Designing a minibinder for archaeal ribosomal protein eL30

How can a helical binder complement a surface that mixes hydrophobic side chains, exposed backbone and positive charge? It has to cover the nonpolar groups without stranding polar ones away from water. The target is large ribosomal subunit protein eL30 from Hadesarchaea archaeon, and the binder has 66 residues.

Target sequence: MGVAEEIRRAAETGQVVVGSRQTLKLLKLGRGKLVLVSSNCPQELKERVEHYCKLAGIKLYSYPGTGIELGVVMGKPYPVSLATVLDPGDSRLLSIVSE

Starting binder: NEEEIDIIEDIIDHMIDFVKEFEIIENEYKNGKISKEEYEKKKKIFDKTFERFIKYIKKKLKKLNQ

Here is the predicted structure of the unmutated complex.
């Protein structure tokens, strides 16, 4: 069972918020179960997200693909550098990445 | 109105993200960090996703005109 398949399932059956602006807003409020980061996310932005995730106790997963590839995985016609999983839905995403 | 402004801002943000992705791919190839084969593969995915994005924009703008 691949991580990409579970990301897609979470996007289709759960609640996943895409975008750096919305992800930072949610993290500052301490909301989110998991943050997804693309491999080519700008370093400064990634470091800010890592900081907020540590403070909020929210896990961060570095997807090995680019923002375009992560977008394709999620069924989006645009790049996704950051996304926040609020509800994994029917996916096993939270369990598969926590190991 | 506010909804229309939000839609346009999202489109602009996505366009900026595409520009950043394009610059990264071009710089990686220019600096020898990826092979010509890897470059062509990344470029193909970029172009296909951009075509889908243009269709997405057209659908969004049609809704605003209705």
């Amino acid at each position: 069972m691949g991580v990409a398949e579970e990301i897609r399932r979470a996007a289709e059956t759960g609640q996943v918020v895409v975008g750096s602006r919305q992800t930072l807003k949610l993290l500052k409020l301490g909301r989110g179960k998991l943050v997804l980061v693309s491999s080519n996310c700008p370093q400064e932005l990634k470091e800010r997200v890592e900081h907020y995730c540590k403070l909020a106790g929210i896990k961060l997963y570095s997807y090995p693909g680019t923002g375009i590839e992560l977008g394709v995985v999620m069924g989006k016609p645009y790049p996704v550098s950051l996304a926040t999983v609020l509800d994994p839905g029917d996916s096993r995403l939270l369990s598969i990445v926590s190991e | 109105n506010e909804e229309e402004i939000d839609i346009i801002e999202d489109i602009i943000d996505h366009m900026i993200d595409f520009v950043k992705e394009f610059e990264i791919i071009e710089n990686e190839y220019k600096n020898g960090k990826i092979s010509k084969e890897e470059y062509e593969k990344k470029k193909k995915i970029f172009d296909k996703t951009f075509e889908r994005f243009i269709k997405y924009i057209k659908k969004k703008l049609k809704k605003l005109n209705q």

All structures and outcomes here are computed predictions, and none has been checked by experiment. Residues belong to the binder unless marked as the target's.

1. Problem: Asp13 forms a salt bridge with target Arg21, and Arg52 grazes target Pro77. What does Asp13→Tyr/Arg52→Lys do? Solution: Predicted affinity is about the same, so the starting design stays. Tyr13 hydrogen-bonds to target Arg21 and lies against it, perhaps offsetting the salt bridges lost at positions 13 and 10.

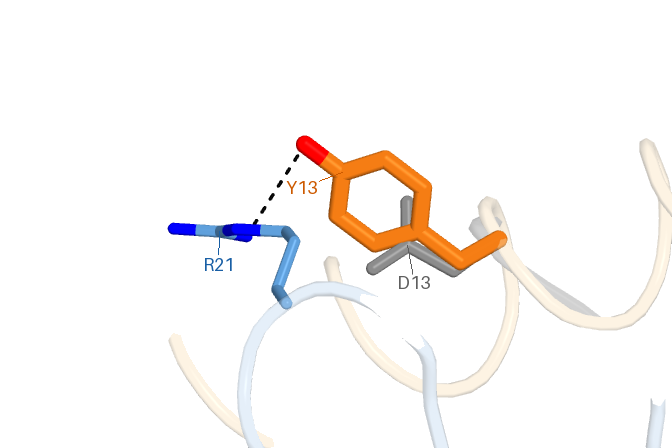
Asp13→Tyr beside target Arg21, with the old side chain gray, the new one orange and the target blue. In every panel, a dashed line is a polar contact in that particular model; a bond that most other predictions lack is treated as absent in the text.

2. Problem: On helix 2, Phe46 rests on target Ile68 and Phe53 on target Tyr78. How does Phe46→Ile/Phe53→Leu fare? Solution: Predicted affinity decreases sharply, and no reliable binding pose emerges. The smaller side chains may underfill the interface, though their effects cannot be separated.

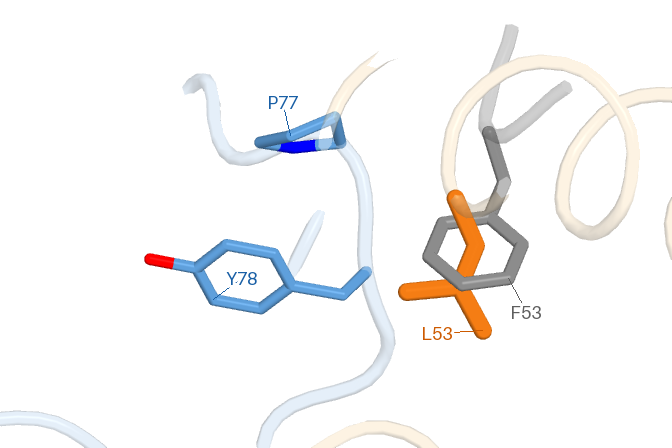
Phe53→Leu beside target Pro77 and Tyr78.

3. Problem: Asp10 pairs with target Arg21. Glu21, also on helix 1, hydrogen-bonds to the target's Asn40 and Gly67 backbone while touching its Ile68 and Pro79. What follows from Asp10→Glu/Glu21→Ala? Solution: Predicted affinity is lower. Glu10 only brushes target Tyr78, and Ala21 retains just target Ile68, so the missing polar bonds are a likely cause.

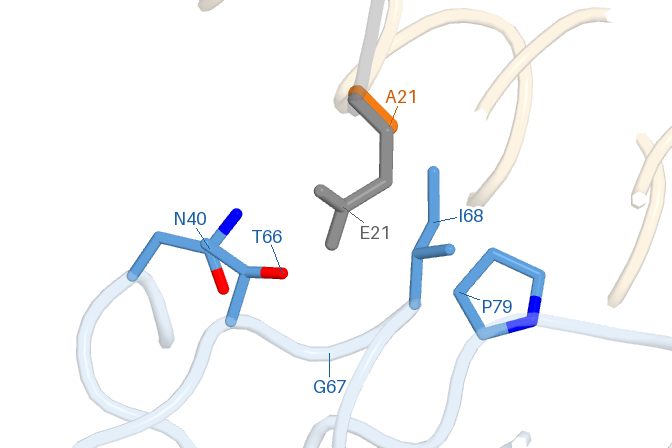
Glu21→Ala near target Asn40, Gly67 and Ile68.

4. Problem: Glu21→Gln/Tyr56→Lys neutralizes a partner of target Asn40 and replaces a ring lying on target Pro77 and Tyr78. What happens? Solution: Predicted affinity is far lower, with the binder's placement uncertain. Losing the acid, the ring or both could explain it.

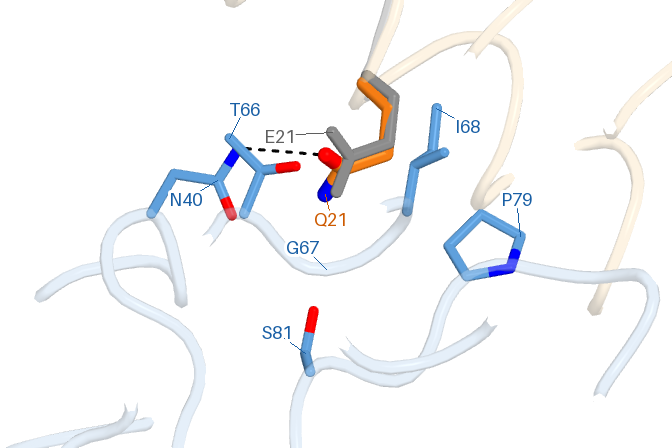
Glu21→Gln near target Asn40, Gly67 and Pro79.

5. Problem: Phe18, Phe46 and Tyr56 together cover target Ile68, Pro77, Tyr78 and Pro79, while Glu21 bonds to target Asn40. What about Phe18→Val/Glu21→Gln/Phe46→Leu/Tyr56→Phe? Solution: Predicted affinity decreases greatly, and the model settles on no trustworthy pose. Shrinking two aromatic side chains may contribute.

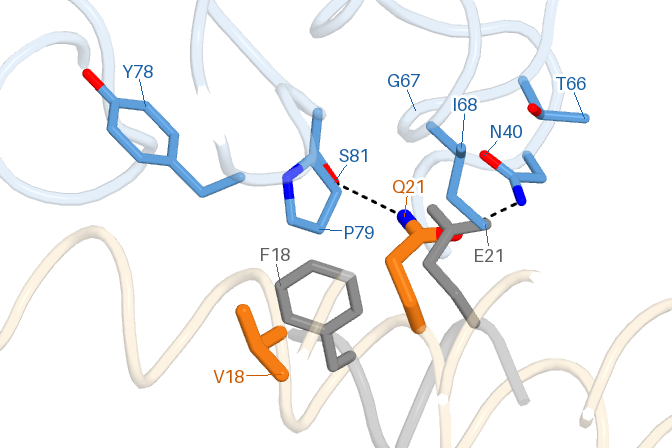
Glu21→Gln and Phe18→Val with target Asn40, Tyr78 and Pro79.

6. Problem: Ile24 leans on target Asn40, and Phe53 on target Tyr78. What is the effect of Ile24→Asn/Phe53→Leu? Solution: The variant has much lower predicted affinity. Both new residues make only glancing contact, and Phe18 loses target Tyr78, suggesting looser packing across both helices.

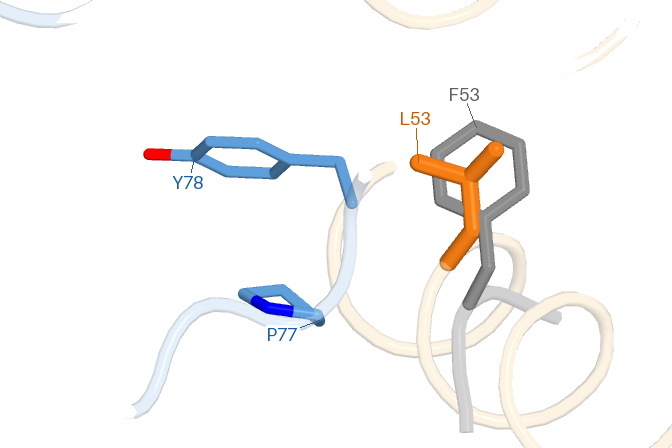
Phe53→Leu with target Pro77 and Tyr78.

7. Problem: Glu21 and Ile24 meet target Asn40, Thr49 touches target Ile68 and Pro77, and Glu51 has no steady target partner. How does Glu21→His/Ile24→Glu/Thr49→Val/Glu51→Pro compare? Solution: Predicted affinity is far lower. Glu24 gains a hydrogen bond to target Asn40 and Val49 preserves its position's contacts, but His21 touches only target Ile68. Proline lacks a backbone hydrogen-bond donor and may disturb helix 2.

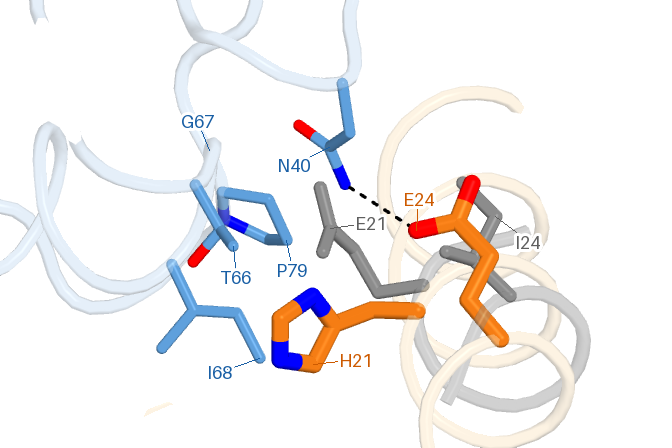
Glu21→His and Ile24→Glu near target Asn40 and Ile68.

8. Problem: Phe18 covers target Tyr78 and Pro79, and Glu21 bonds to target Asn40 and Gly67. What does Phe18→Met/Glu21→Ser bring? Solution: Predicted affinity decreases steeply. Met18 keeps both partners, but Ser21, probably too short, makes neither bond. His14 gains a hydrogen bond to target Tyr78, while Asp10 and Asp17 lose their contacts.

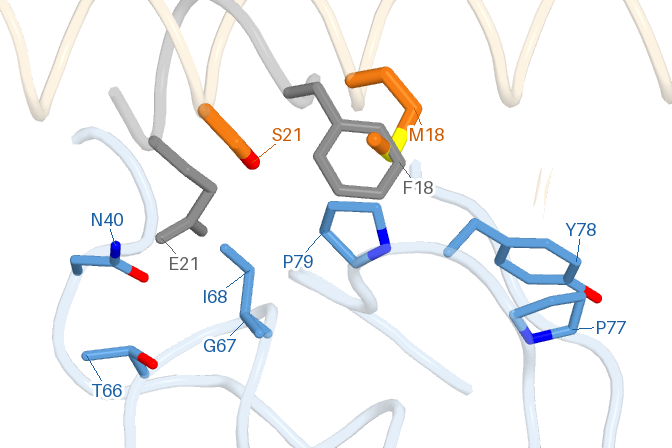
Glu21→Ser and Phe18→Met with target Asn40, Tyr78 and Pro79.

9. Problem: Asp17 touches target Pro79, Phe46 meets target Ile68, and Phe53 and Tyr56 share target Tyr78. What results from Asp17→Glu/Phe46→Val/Phe53→Trp/Tyr56→Arg? Solution: Predicted affinity decreases. Glu17 adds hydrogen bonds to target Ser20 and Ser81, and Trp53 covers target Pro77 and Tyr78. However, Arg56 misses that tyrosine and Asp10 loses its salt bridge, which may outweigh the gains.

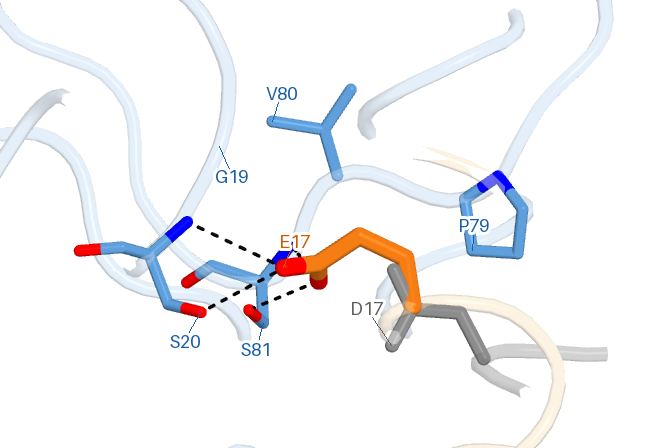
Asp17→Glu among target Ser20, Pro79 and Ser81.

10. Problem: Phe18→Lys/Glu21→Ile/Phe46→Leu/Phe53→Asp changes partners of target Asn40, Ile68, Tyr78 and Pro79. What is the outcome? Solution: Predicted affinity is much lower, and no dependable complex is modelled. Charges replacing two rings beside target Tyr78 would plausibly be costly to bury.

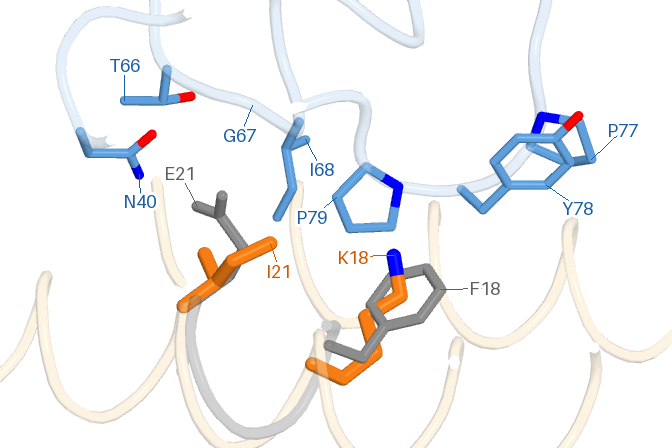
Glu21→Ile and Phe18→Lys, laid onto the earlier design's pose, near target Asn40 and Tyr78.

11. Problem: Asp6 makes no lasting target contact, and Ile24 rests on target Asn40. How does Asp6→Glu/Ile24→Glu fare? Solution: Predicted affinity increases, making this the best design so far. The longer Glu6 forms salt bridges with target Arg21 and Lys25, and Glu9 also engages that arginine. Glu24 still lies against target Asn40 and now hydrogen-bonds to it. Either substitution could supply the gain, and both are carried forward.

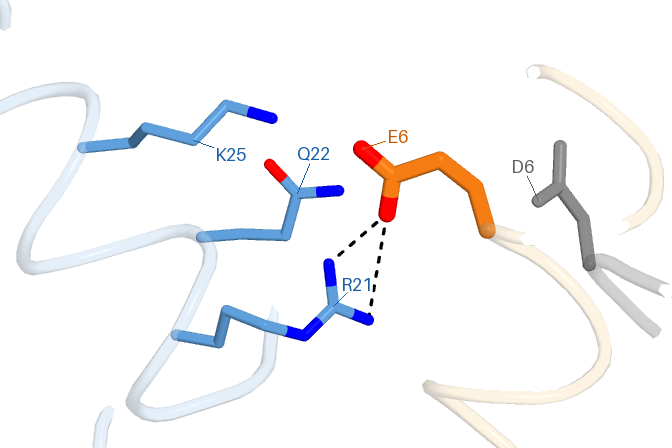
Asp6→Glu near target Arg21 and Lys25.

12. Problem: Glu6 and Asp10 pair with target Arg21, Glu21 bonds to target Asn40 and Gly67, and Thr49 touches target Pro77. What does Glu6→Trp/Asp10→Gly/Glu21→Asp/Thr49→Ile do? Solution: Predicted affinity decreases sharply, leaving the pose unresolved. Removing two acids, shortening a third and putting flexible glycine in a helix could all contribute.

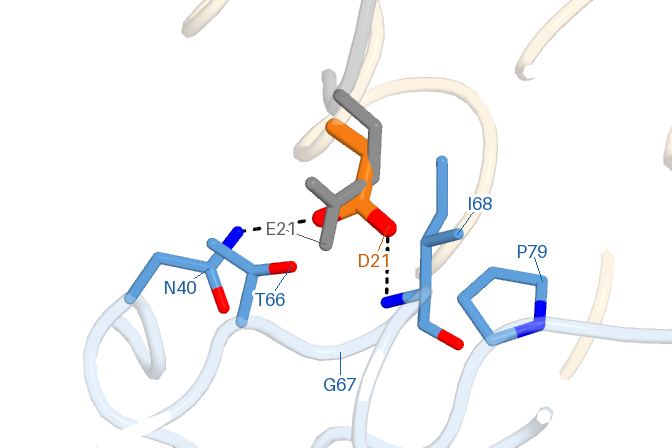
Glu21→Asp near target Asn40 and Gly67.

13. Problem: Glu9 pairs with target Arg21, Lys20 skims target Pro42, Glu21 bonds to target Asn40 and Gly67, and Thr49 meets target Pro77. What follows from Glu9→Ile/Lys20→Arg/Glu21→His/Thr49→Val? Solution: Predicted affinity is higher, and all four substitutions join the best design so far. Arg20 lies on target Pro42 and hydrogen-bonds to the target's Ser81 and Asn40 backbone. His21 bonds to target Asn40 and the backbone of target Gly67 and Ile68, nestling against all three and target Pro79. Val49 keeps its contact. The new network probably outweighs the salt bridge lost at position 9. Since His21, Glu24 and Val49 also occur in variant 7, Pro51 becomes the main suspect there, although the backgrounds differ.

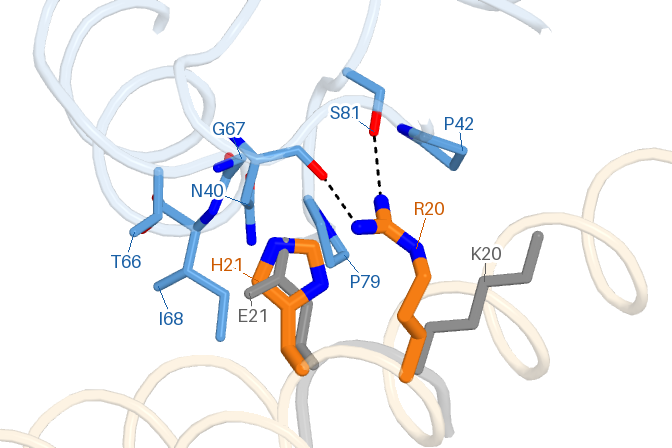
Glu21→His and Lys20→Arg among target Asn40, Pro42, Gly67, Ile68 and Ser81.

14. Problem: Arg52 grazes target Pro77, while Tyr56 covers target Pro77 and Tyr78. What about Arg52→Lys/Tyr56→Trp? Solution: Predicted affinity is essentially unchanged, and neither substitution is kept. The contacts stay the same, so the larger ring seems to add little.

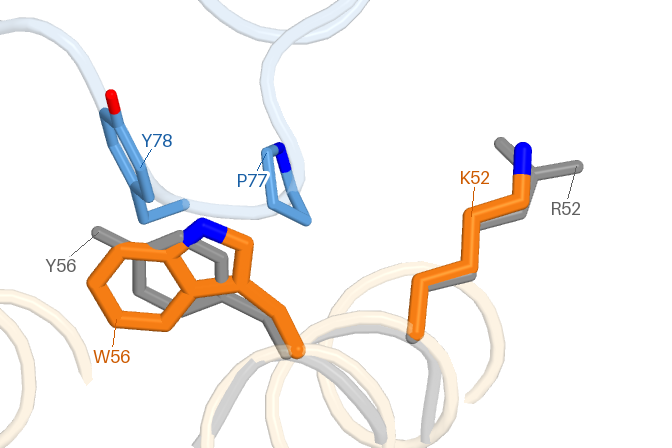
Tyr56→Trp and Arg52→Lys beside target Pro77 and Tyr78.

15. Problem: Asp13 pairs with target Arg21, and Asp17 sits against target Pro79. How does Asp13→Tyr/Asp17→Asn compare? Solution: Predicted affinity is lower. Tyr13 hydrogen-bonds to target Ser20 and Asn17 keeps its contact, but Arg20 loses its bond to the target's Asn40 backbone. Unlike in variant 1, Tyr13 does not engage target Arg21, which may leave the lost salt bridge uncompensated.

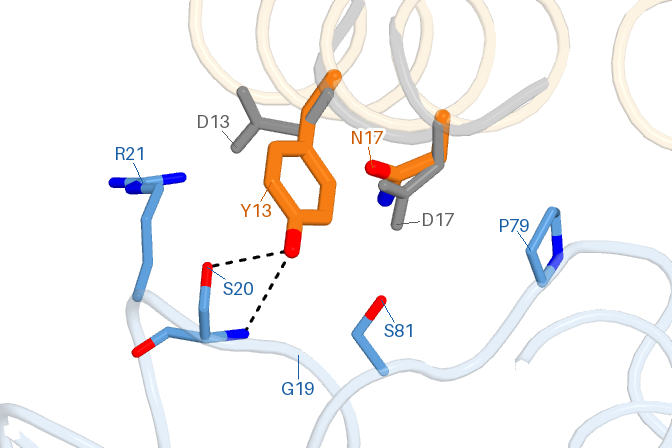
Asp13→Tyr and Asp17→Asn near target Ser20, Arg21 and Pro79.

16. Problem: Phe18 covers target Tyr78, Arg20 and His21 bond to target Asn40, and Phe46 now only brushes target Ile68. What results from Phe18→Gln/Arg20→Lys/His21→Leu/Phe46→Ile? Solution: Predicted affinity decreases greatly, and the binder cannot be placed with confidence. Leucine cannot reproduce histidine's hydrogen bonds, one of several plausible causes.

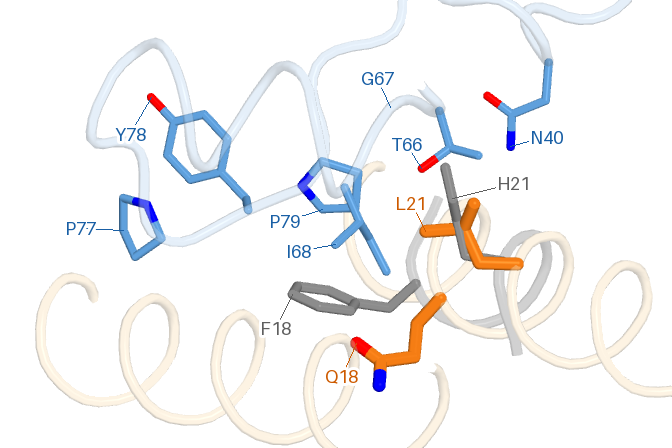
His21→Leu and Phe18→Gln, laid onto the earlier design's pose, near target Asn40, Gly67 and Tyr78.

17. Problem: Val49 rests on target Pro77, which Arg52 scarcely reaches. What is the effect of Val49→Phe/Arg52→Leu? Solution: Predicted affinity decreases. Phe49 touches a broad patch including target Ile68, Val72 and Tyr78, but His21 loses its bond to the target's Ile68 backbone, and Asp17 trades target Pro79 for target Ser81. The bulky ring may displace its neighbours, though Leu52 could also matter.

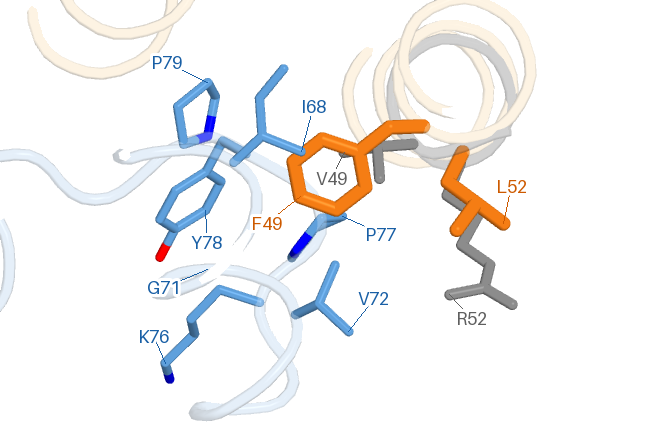
Val49→Phe and Arg52→Leu with target Ile68, Val72, Pro77 and Tyr78.

18. Problem: Glu6 pairs with target Arg21, Asp17 touches target Pro79, Phe46 skims target Ile68, and Phe53 covers target Pro77 and Tyr78. What does Glu6→Arg/Asp17→Glu/Phe46→Tyr/Phe53→Met bring? Solution: Predicted affinity holds roughly level, and the variant is not adopted. Met53 keeps both partners, while Arg6 disengages and Phe18 loses target Tyr78. Hydrogen bonds from Glu17 to target Ser81 and Tyr46 to target Thr66, plus a salt bridge from Lys42 to target Glu69, may compensate.

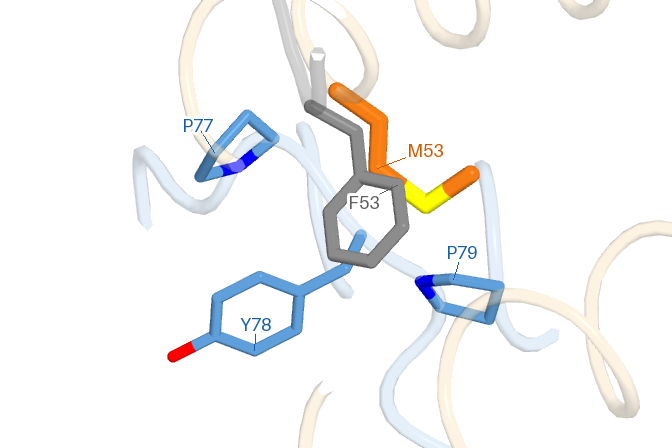
Phe53→Met beside target Pro77, Tyr78 and Pro79.

The best design overall is variant 13, carrying Asp6→Glu/Glu9→Ile/Lys20→Arg/Glu21→His/Ile24→Glu/Thr49→Val. Its interface is confidently modelled, and its predicted affinity is far higher than that of the starting design.

Final binder: NEEEIEIIIDIIDHMIDFVRHFEEIENEYKNGKISKEEYEKKKKIFDKVFERFIKYIKKKLKKLNQ

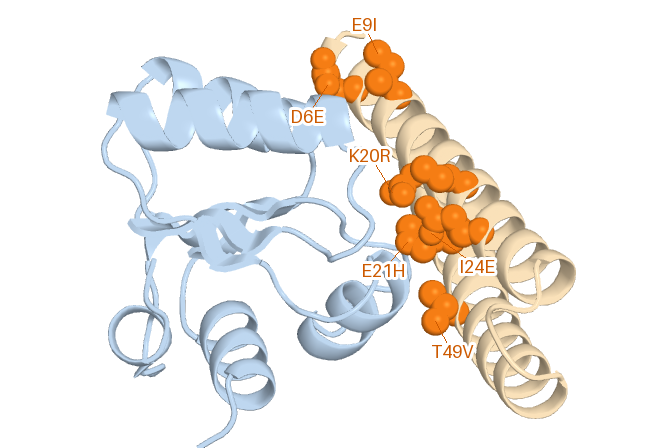
The final complex, with the target pale blue, the binder pale orange and side chains that differ from the start as orange spheres.

On helix 1, the predictions favor acids at positions 6, 10 and 13 facing target Arg21. They also favor Arg20, His21 and Glu24 hydrogen-bonding around target Asn40, with His21 reaching the backbone of target Gly67 and Ile68. The target's Pro77, Tyr78 and Pro79 call for mostly aromatic or hydrophobic cover, supplied by His14, Phe18, Val49, Phe53 and Tyr56, with Asp17 alongside. Met53 and Trp56 appear tolerable.

The predictions disfavor variants with short or aliphatic residues at position 21, replacements of Phe18, leucine or aspartate at 53, a positive charge at 56, a bulky ring at 49, or proline within helix 2. Every variant combines substitutions, so each of these preferences remains an inference.